Interviewer: What is the target, and where is the site?

Designer: It's an ABM domain-containing protein from Sphingomonadales, possibly just one domain of it. The site spans helices, a loop and neighbouring strands. Every structure and outcome here is predicted, not measured.

Interviewer: The target sequence is: MAFSFLSRFRIKGECEDEFLALAREMEVLAQQEPGTLHYKFFRLAEPGMFAVHESFVDQQADEAHMAYAHNRPLIARIVDCMDGAYERELLFDLEPHPKG

The starting nanobody, numbered sequentially like the target, is: QVQLQESGGGLVQAGGSLRLSCAASGNTYSIYSMGWYRQAPGKERELVASITYTGRTNYADSVKGRFTISRDNAKNTVYLQMNSLKPEDTAVYYCAANTYRNIRGGPVDLSNADYWGQGTQVTVSS

Structure prediction before any mutation:
């Protein structure tokens, strides 16, 4: 079962250009990571609000993603761009609908 | 899971200096903010200083100009240099750390810190 979550957050207006560059860099790097299945940032409908969908083969793959030396300063700088805390929801694959 | 270990407390005369250290161990790559709280007997725990992974600092008004927080990310260690100590600085000093996965109230806010150390006593004699 994949380890997946959606994080939603606000970005400080003065940081938006920097955040977009950082997010793009993280997406490129994530494509090279064993165990990272999906990693993509999104704008939300509310101005200044964004999300990231992260999916890993397991929790250890998430820990490996965070432990890469090149990721840690990028993650920290993205957090610096945030205005307030973020909220995280775990995501689970839908199971087939049971037959009647 | 993260463990925090404080060191460097002790007894010092007013006007003296101490340097506190807090070493983090375990899954330290998720730590974003680290800092120091203190609690004197009969008083509530109060923020002394905090520092983010990127080096942004915050200080209580009562310690500005006297205390300096710094961080060595390679060693996962935060330091508090305490100069010009006063008897009112006497307290147990606690190391605190937040992770970026559970940040609430902003990147520097340690009021709901994920991890706390056991504390180290600082006693300033007059």
């Amino acid at each position: 079962m994949a380890f997946s979550f959606l994080s939603r957050f606000r970005i400080k207006g003065e940081c938006e250009d920097e955040f977009l560059a950082l997010a793009r860099e993280m997406e490129v790097l994530a494509q090279q990571e064993p165990g990272t299945l999906h990693y993509k940032f999104f704008r939300l409908a509310e101005p200044g609000m964004f999300a990231v969908h992260e999916s890993f083969v397991d929790q250890q793959a998430d820990e490996a993603h965070m432990a890469y030396a090149h990721n840690r300063p990028l993650i920290a700088r993205i957090v610096d761009c945030m205005d307030g805390a973020y909220e995280r929801e775990l995501l689970f694959d839908l199971e087939p609908h049971p037959k009647g | 899971q993260v463990q925090l270990q404080e060191s460097g407390g002790g007894l010092v005369q007013a006007g003296g200096s101490l340097r506190l250290s807090c070493a983090a161990s375990g899954n330290t790559y998720s730590i974003y903010s680290m800092g120091w709280y203190r609690q004197a007997p009969g008083k509530e725990r109060e923020l002394v200083a905090s520092i983010t992974y990127t080096g942004r600092t915050n200080y209580a008004d009562s310690v500005k100009g006297r205390f300096t927080i710094s961080r060595d990310n390679a060693k996962n260690t935060v330091y508090l240099q305490m100069n010009s100590l006063k008897p009112e600085d006497t307290a147990v000093y606690y190391c605190a750390a937040n992770t970026y996965r559970n940040i609430r109230g902003g990147p520097v806010d340690l009021s709901n810190a994920d991890y706390w150390g056991q504390g180290t006593q600082v006693t300033v004699s007059s």

The first step changes Tyr29 to Thr, Tyr32 to Asn, Tyr53 to Thr and Gly105 to Leu. The tyrosines contact the target's helices, and Gly105 grazes its Ala85. Favourable or unfavourable?

Designer: Strongly unfavourable in the prediction, with no reliable pose. Losing three aromatic rings probably strips away too much contact, though no edit is isolated.

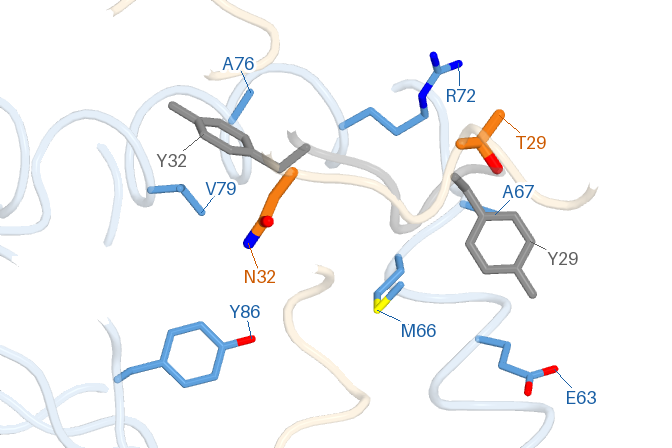
Tyr29 to Thr and Tyr32 to Asn near target Met66, Arg72 and Val79, with old side chains gray, new ones orange and target residues blue. Each close-up shows one of several predicted models, with close polar atoms joined by dashes; a bond that most other predictions lack is treated as absent in the text.

Interviewer: Back on the starting design, take Tyr53 to Asp with Gly105 to Lys. Tyr53 rests against target Arg72 and Ala76. Is that neutral?

Designer: No, it's predicted to be very detrimental, and the binder has no convincing placement. Aspartate might seem a natural partner for Arg72, but it lacks the ring's broad surface. The lysine could also be responsible.

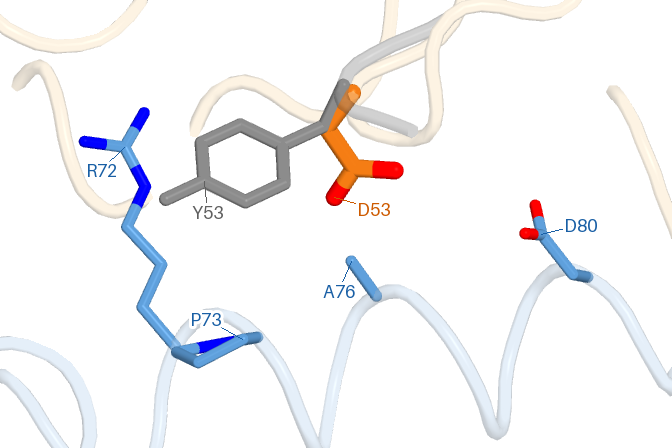
Tyr53 to Asp, overlaid on the earlier pose, beside target Arg72 and Ala76.

Interviewer: So if I introduce only Tyr53 to His, at that same contact, does binding go down?

Designer: Yes, predicted binding drops sharply, without a dependable pose. A smaller, more polar ring apparently can't replace tyrosine there.

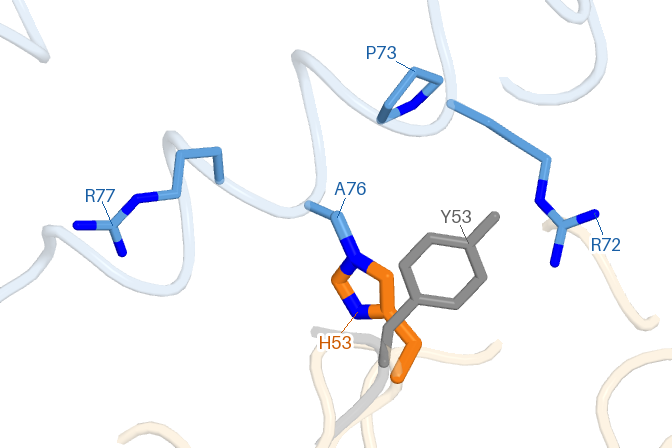
Tyr53 to His beside target Arg72, Pro73 and Ala76.

Interviewer: Tyr32 touches target Ala76 and Val79 and hydrogen-bonds to Asp80. Any penalty from Tyr32 to Val?

Designer: Yes, a predicted penalty. Valine keeps only the Val79 contact, and the lost reach and hydrogen bond probably matter in this design.

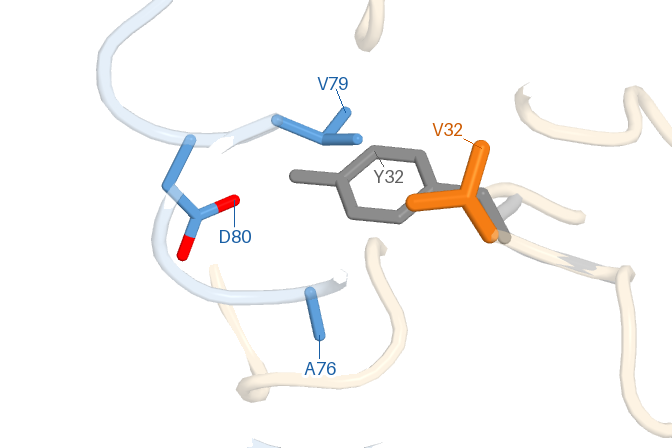
Tyr32 to Val beside target Ala76, Val79 and Asp80.

Interviewer: Next come Thr28 to Gly, Ile31 to Val, Tyr100 to Lys and Gly106 to Ser. The first two positions meet target Arg72, Tyr100 covers Met66, Ile75 and Val79, and Gly106 skims Gly84 and Ala85. Does it bind better?

Designer: No, it's predicted to bind far worse, and no trustworthy pose emerges. A charge on that hydrophobic patch is a likely culprit, though the edits can't be separated.

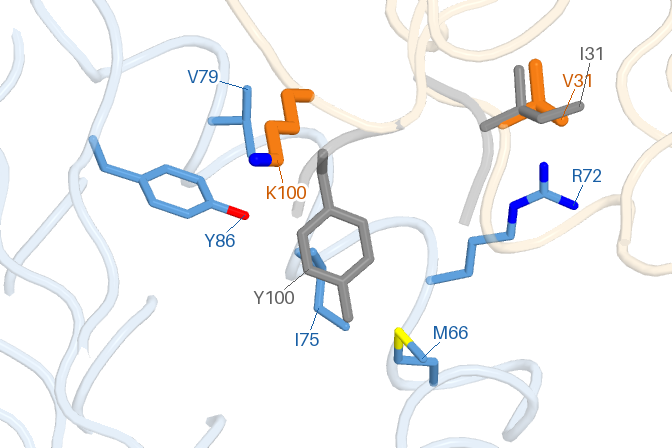
Tyr100 to Lys and Ile31 to Val, overlaid on the earlier pose, near target Met66, Arg72, Ile75 and Val79.

Interviewer: How would you class Gly106 to Asn with Val108 to Ala? Gly106 has only that light loop contact, and Val108 has no steady partner.

Designer: Favourable in the model, making this the best design so far. Asn106 settles against target Gly84 and Ala85, while Ala108 makes no lasting contact. The binder's Asn102 and Ile103 gain backbone hydrogen bonds with target Tyr86 and Arg88, and Arg104 forms a salt bridge with Glu87. The pair may reshape the binder's CDR3 loop to fit that strand.

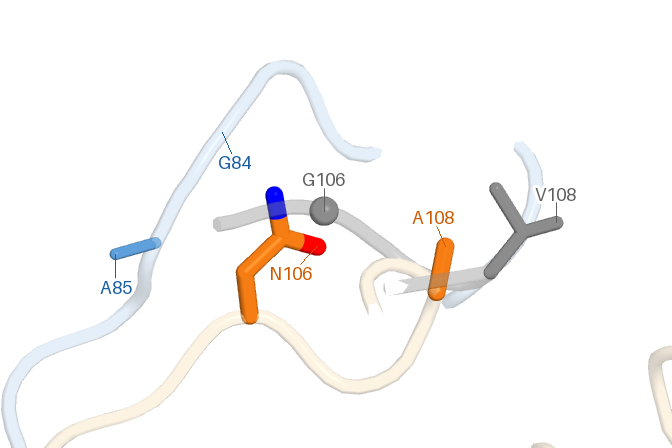
Gly106 to Asn and Val108 to Ala, with target Gly84 and Ala85.

Interviewer: Building on that, is Ile103 to His neutral? Ile103 has that backbone bond to target Arg88.

Designer: Yes, it's predicted to be about neutral, and Ile103 stays. Histidine has no steady contact, and the bonds from the binder's Asn102 and Arg104 disappear too. The contacts don't explain why that costs so little.

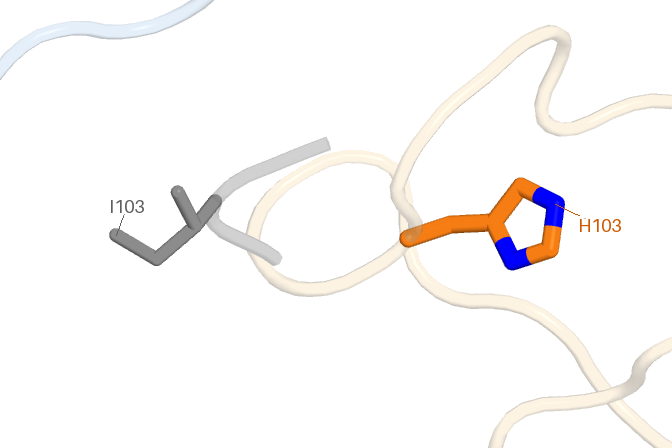
Ile103 to His, with the old binder overlaid on the new pose and no target residue close enough to draw.

Interviewer: Suppose I introduce Tyr29 to Glu, Thr54 to Asn, Arg56 to Lys and Arg101 to Phe. Tyr29 touches target Met66, Ala67 and Arg72, Thr54 and Arg56 meet Asp80, and Arg101 forms salt bridges with Glu54 and Asp62. Does binding fall?

Designer: Yes, the predicted binding falls. Glu29 keeps only Ala67, and Lys56 leaves Asp80, although Asn54 still hydrogen-bonds there. Phe101 lies against target Asp62, Glu63 and Met66 but can't form salt bridges. The losses may add up.

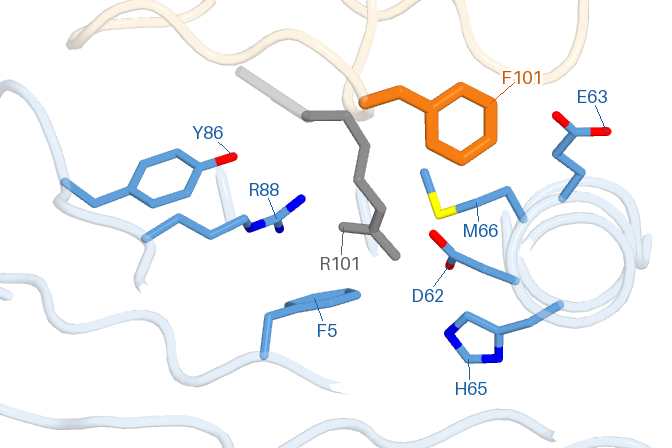
Arg101 to Phe near target Phe5, Asp62, Glu63 and Met66.

Interviewer: Arg104 has its salt bridge with target Glu87. Is there a cost to Arg104 to Asn?

Designer: None; it's a predicted bonus, and this becomes the best design so far. Asn104 only brushes target Ala85 and Tyr86, and backbone bonds to Arg88 are lost. However, the binder's Tyr29 gains contact with Glu63, and Tyr100 with Ala76. The shorter side chain may let the binder sit better on the helices.

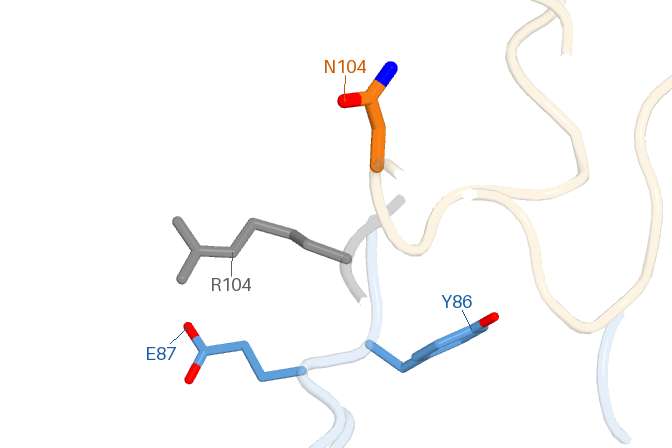
Arg104 to Asn beside target Tyr86 and Glu87.

Interviewer: Besides its salt bridges, Arg101 touches target Phe5, Met66 and Arg88. Does Arg101 to Lys improve binding?

Designer: No, it's expected to bind worse. Lysine keeps the charge but makes only a backbone hydrogen bond to target Tyr86. This version of the loop seems to depend on arginine's longer reach and flat tip.

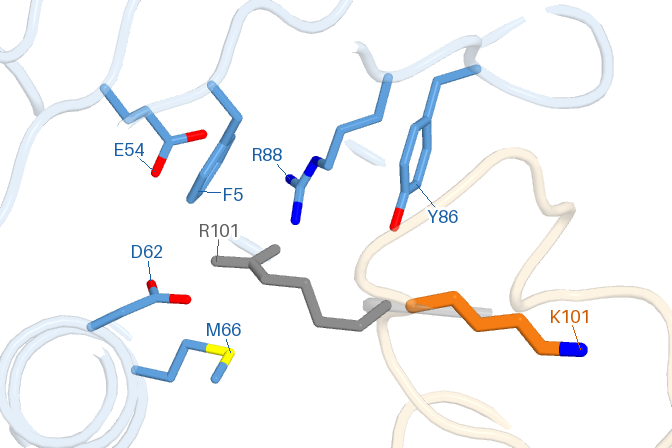
Arg101 to Lys near target Glu54, Asp62 and Tyr86.

Interviewer: Give me a verdict on Thr54 to Ala, Tyr100 to Phe, Arg101 to Tyr and Pro107 to Ser. Thr54 hydrogen-bonds to target Asp80, Tyr100 covers the hydrophobic patch, Arg101 bridges the acids, and Pro107 touches Val79 and Tyr86.

Designer: Highly unfavourable, as modelled, with no credible pose. Several polar contacts and proline's rigidity go at once, so the cause is uncertain.

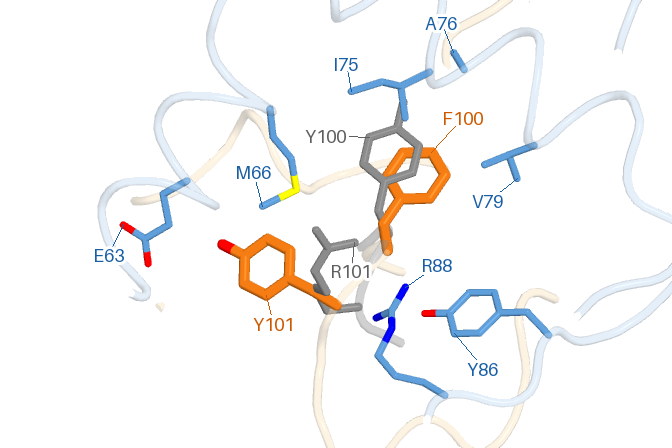
Arg101 to Tyr and Tyr100 to Phe, overlaid on the earlier pose, near target Met66, Val79 and Arg88.

Interviewer: Now Tyr29 to Phe, Tyr53 to Leu, Asn98 to Leu and Asn106 to Gly. Tyr29 hydrogen-bonds to target Glu63, Tyr53 meets Arg72 and Ala76, Asn98 has no steady partner, and Asn106 touches Ala85. Is this step neutral?

Designer: No, it's very detrimental in the prediction, and the placement is unreliable. Phenylalanine lacks the hydroxyl for Glu63, and leucine lacks Tyr53's ring. Either might contribute.

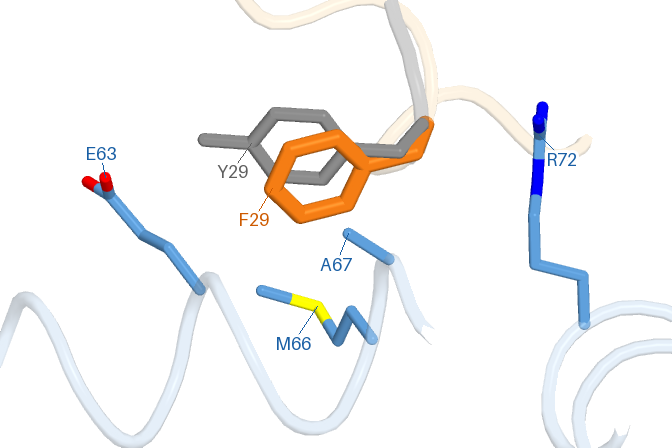
Tyr29 to Phe, overlaid on the earlier pose, beside target Glu63, Met66, Ala67 and Arg72.

Interviewer: What if I combine Tyr32 to Asn, Arg101 to Lys, Ile103 to His and Asn112 to Gly? Tyr32 bonds to target Asp80, Arg101 bridges the acids, and the other two lack steady contacts. Does binding go down?

Designer: No, predicted binding goes up, giving the best design so far. Asn32 and His103 touch the target only lightly, and Gly112 has no steady contact. Lys101 makes backbone hydrogen bonds to target Tyr86 and Arg88, while the binder's Thr28 and Ile31 gain backbone bonds to Arg72. Lys101 alone was unfavourable and His103 neutral, so the benefit probably depends on the combination, perhaps through a shifted fit.

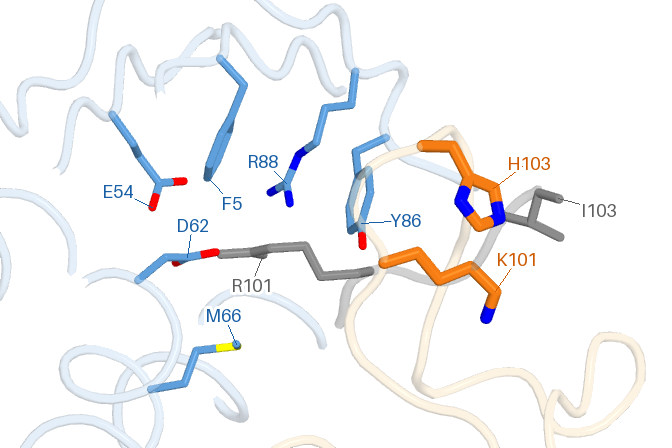
Arg101 to Lys and Ile103 to His near target Asp62, Tyr86 and Arg88.

Interviewer: On that design, Tyr100 still covers target Met66, Ile75 and Val79. Any penalty from Tyr100 to Phe alone?

Designer: Yes, a large predicted one. Phe100 gains a backbone bond to target Tyr86 but loses Val79. The binder's Tyr53 also leaves Pro73, and Arg56 loses contact with Asp80. The hydroxyl may help position the ring, though the contacts don't fully explain so large a drop.

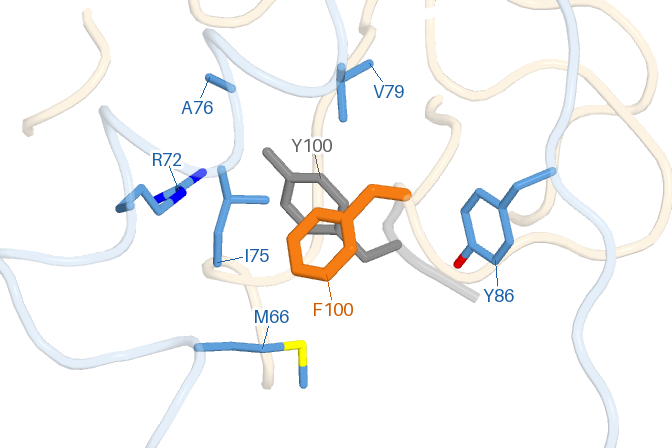
Tyr100 to Phe beside target Met66, Ile75 and Val79.

Interviewer: Take Lys101 to Arg, Asn102 to Asp, Gly105 to Asn and Asn106 to Met. Lys101 and Gly105 make backbone bonds to target Tyr86, Asn106 bonds to Gly84's backbone, and Asn102 grazes Asp62 and its surroundings. Is binding better?

Designer: No, computed binding is far worse, even though Arg101 regains its salt bridges. Asp102 has no steady contact, Asn105 loses the Tyr86 bond, and Met106 touches Gly84 without bonding. The binder's Asn104 also lets go of Glu87 and Arg88. That backbone network probably matters more here than the salt bridges.

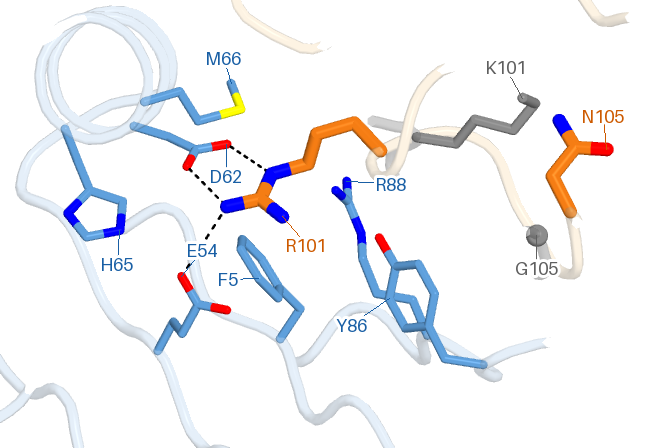
Lys101 to Arg and Gly105 to Asn near target Glu54, Asp62, Tyr86 and Arg88.

Interviewer: Consider Tyr29 to His, Lys101 to Asp, Asn104 to Phe and Asn106 to Thr. Tyr29 lies against target Glu63, Met66 and Ala67, and the others bond along Gly84 to Arg88. Favourable or unfavourable?

Designer: Strongly unfavourable by prediction, with no well-defined pose. Asp101 would bring negative charge near the target's acids, but any of these edits could contribute.

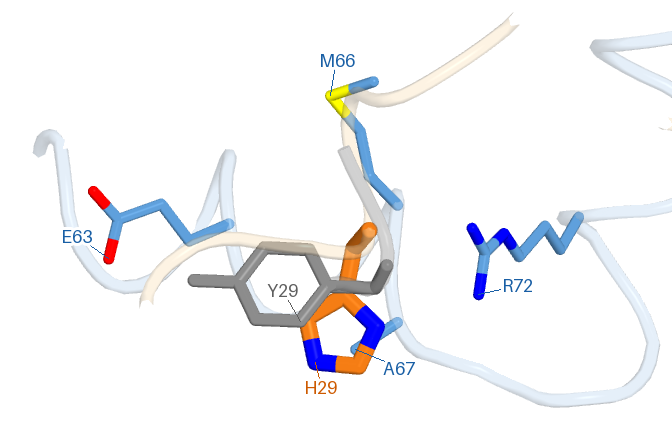
Tyr29 to His beside target Glu63, Met66, Ala67 and Arg72.

Interviewer: Which design is best overall?

Designer: The one carrying Asn32, Lys101, His103, Asn104, Asn106, Ala108 and Gly112. It has a confident modelled interface and is predicted to bind far better than the start: QVQLQESGGGLVQAGGSLRLSCAASGNTYSINSMGWYRQAPGKERELVASITYTGRTNYADSVKGRFTISRDNAKNTVYLQMNSLKPEDTAVYYCAANTYKNHNGNPADLSGADYWGQGTQVTVSS

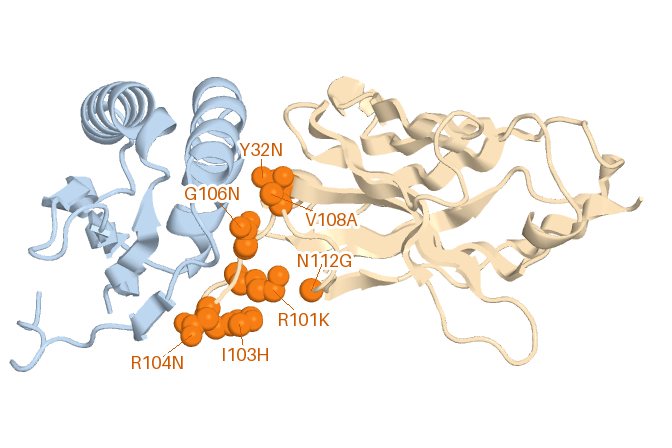
The final complex, target pale blue and binder pale orange, with side chains that differ from the start as orange spheres.

Interviewer: So what does this target want from a binder?

Designer: The predictions favour tyrosines against its helices: Tyr53 on target Arg72, Pro73 and Ala76, Tyr100 on Met66, Ile75 and Val79, and probably Tyr29, which was never changed alone, on Glu63, Met66 and Ala67. The binder's Thr54 and Arg56 supply a hydroxyl and a positive charge for target Asp80.

Along target Gly84 to Arg88, they favour hydrogen bonds involving the backbone, made by the binder's Lys101, Asn104, Gly105 and Asn106. They argue against replacing those tyrosines, even with similar rings, or disturbing that network for a salt bridge. What suits binder positions 32 and 101 appears to depend on the accompanying edits.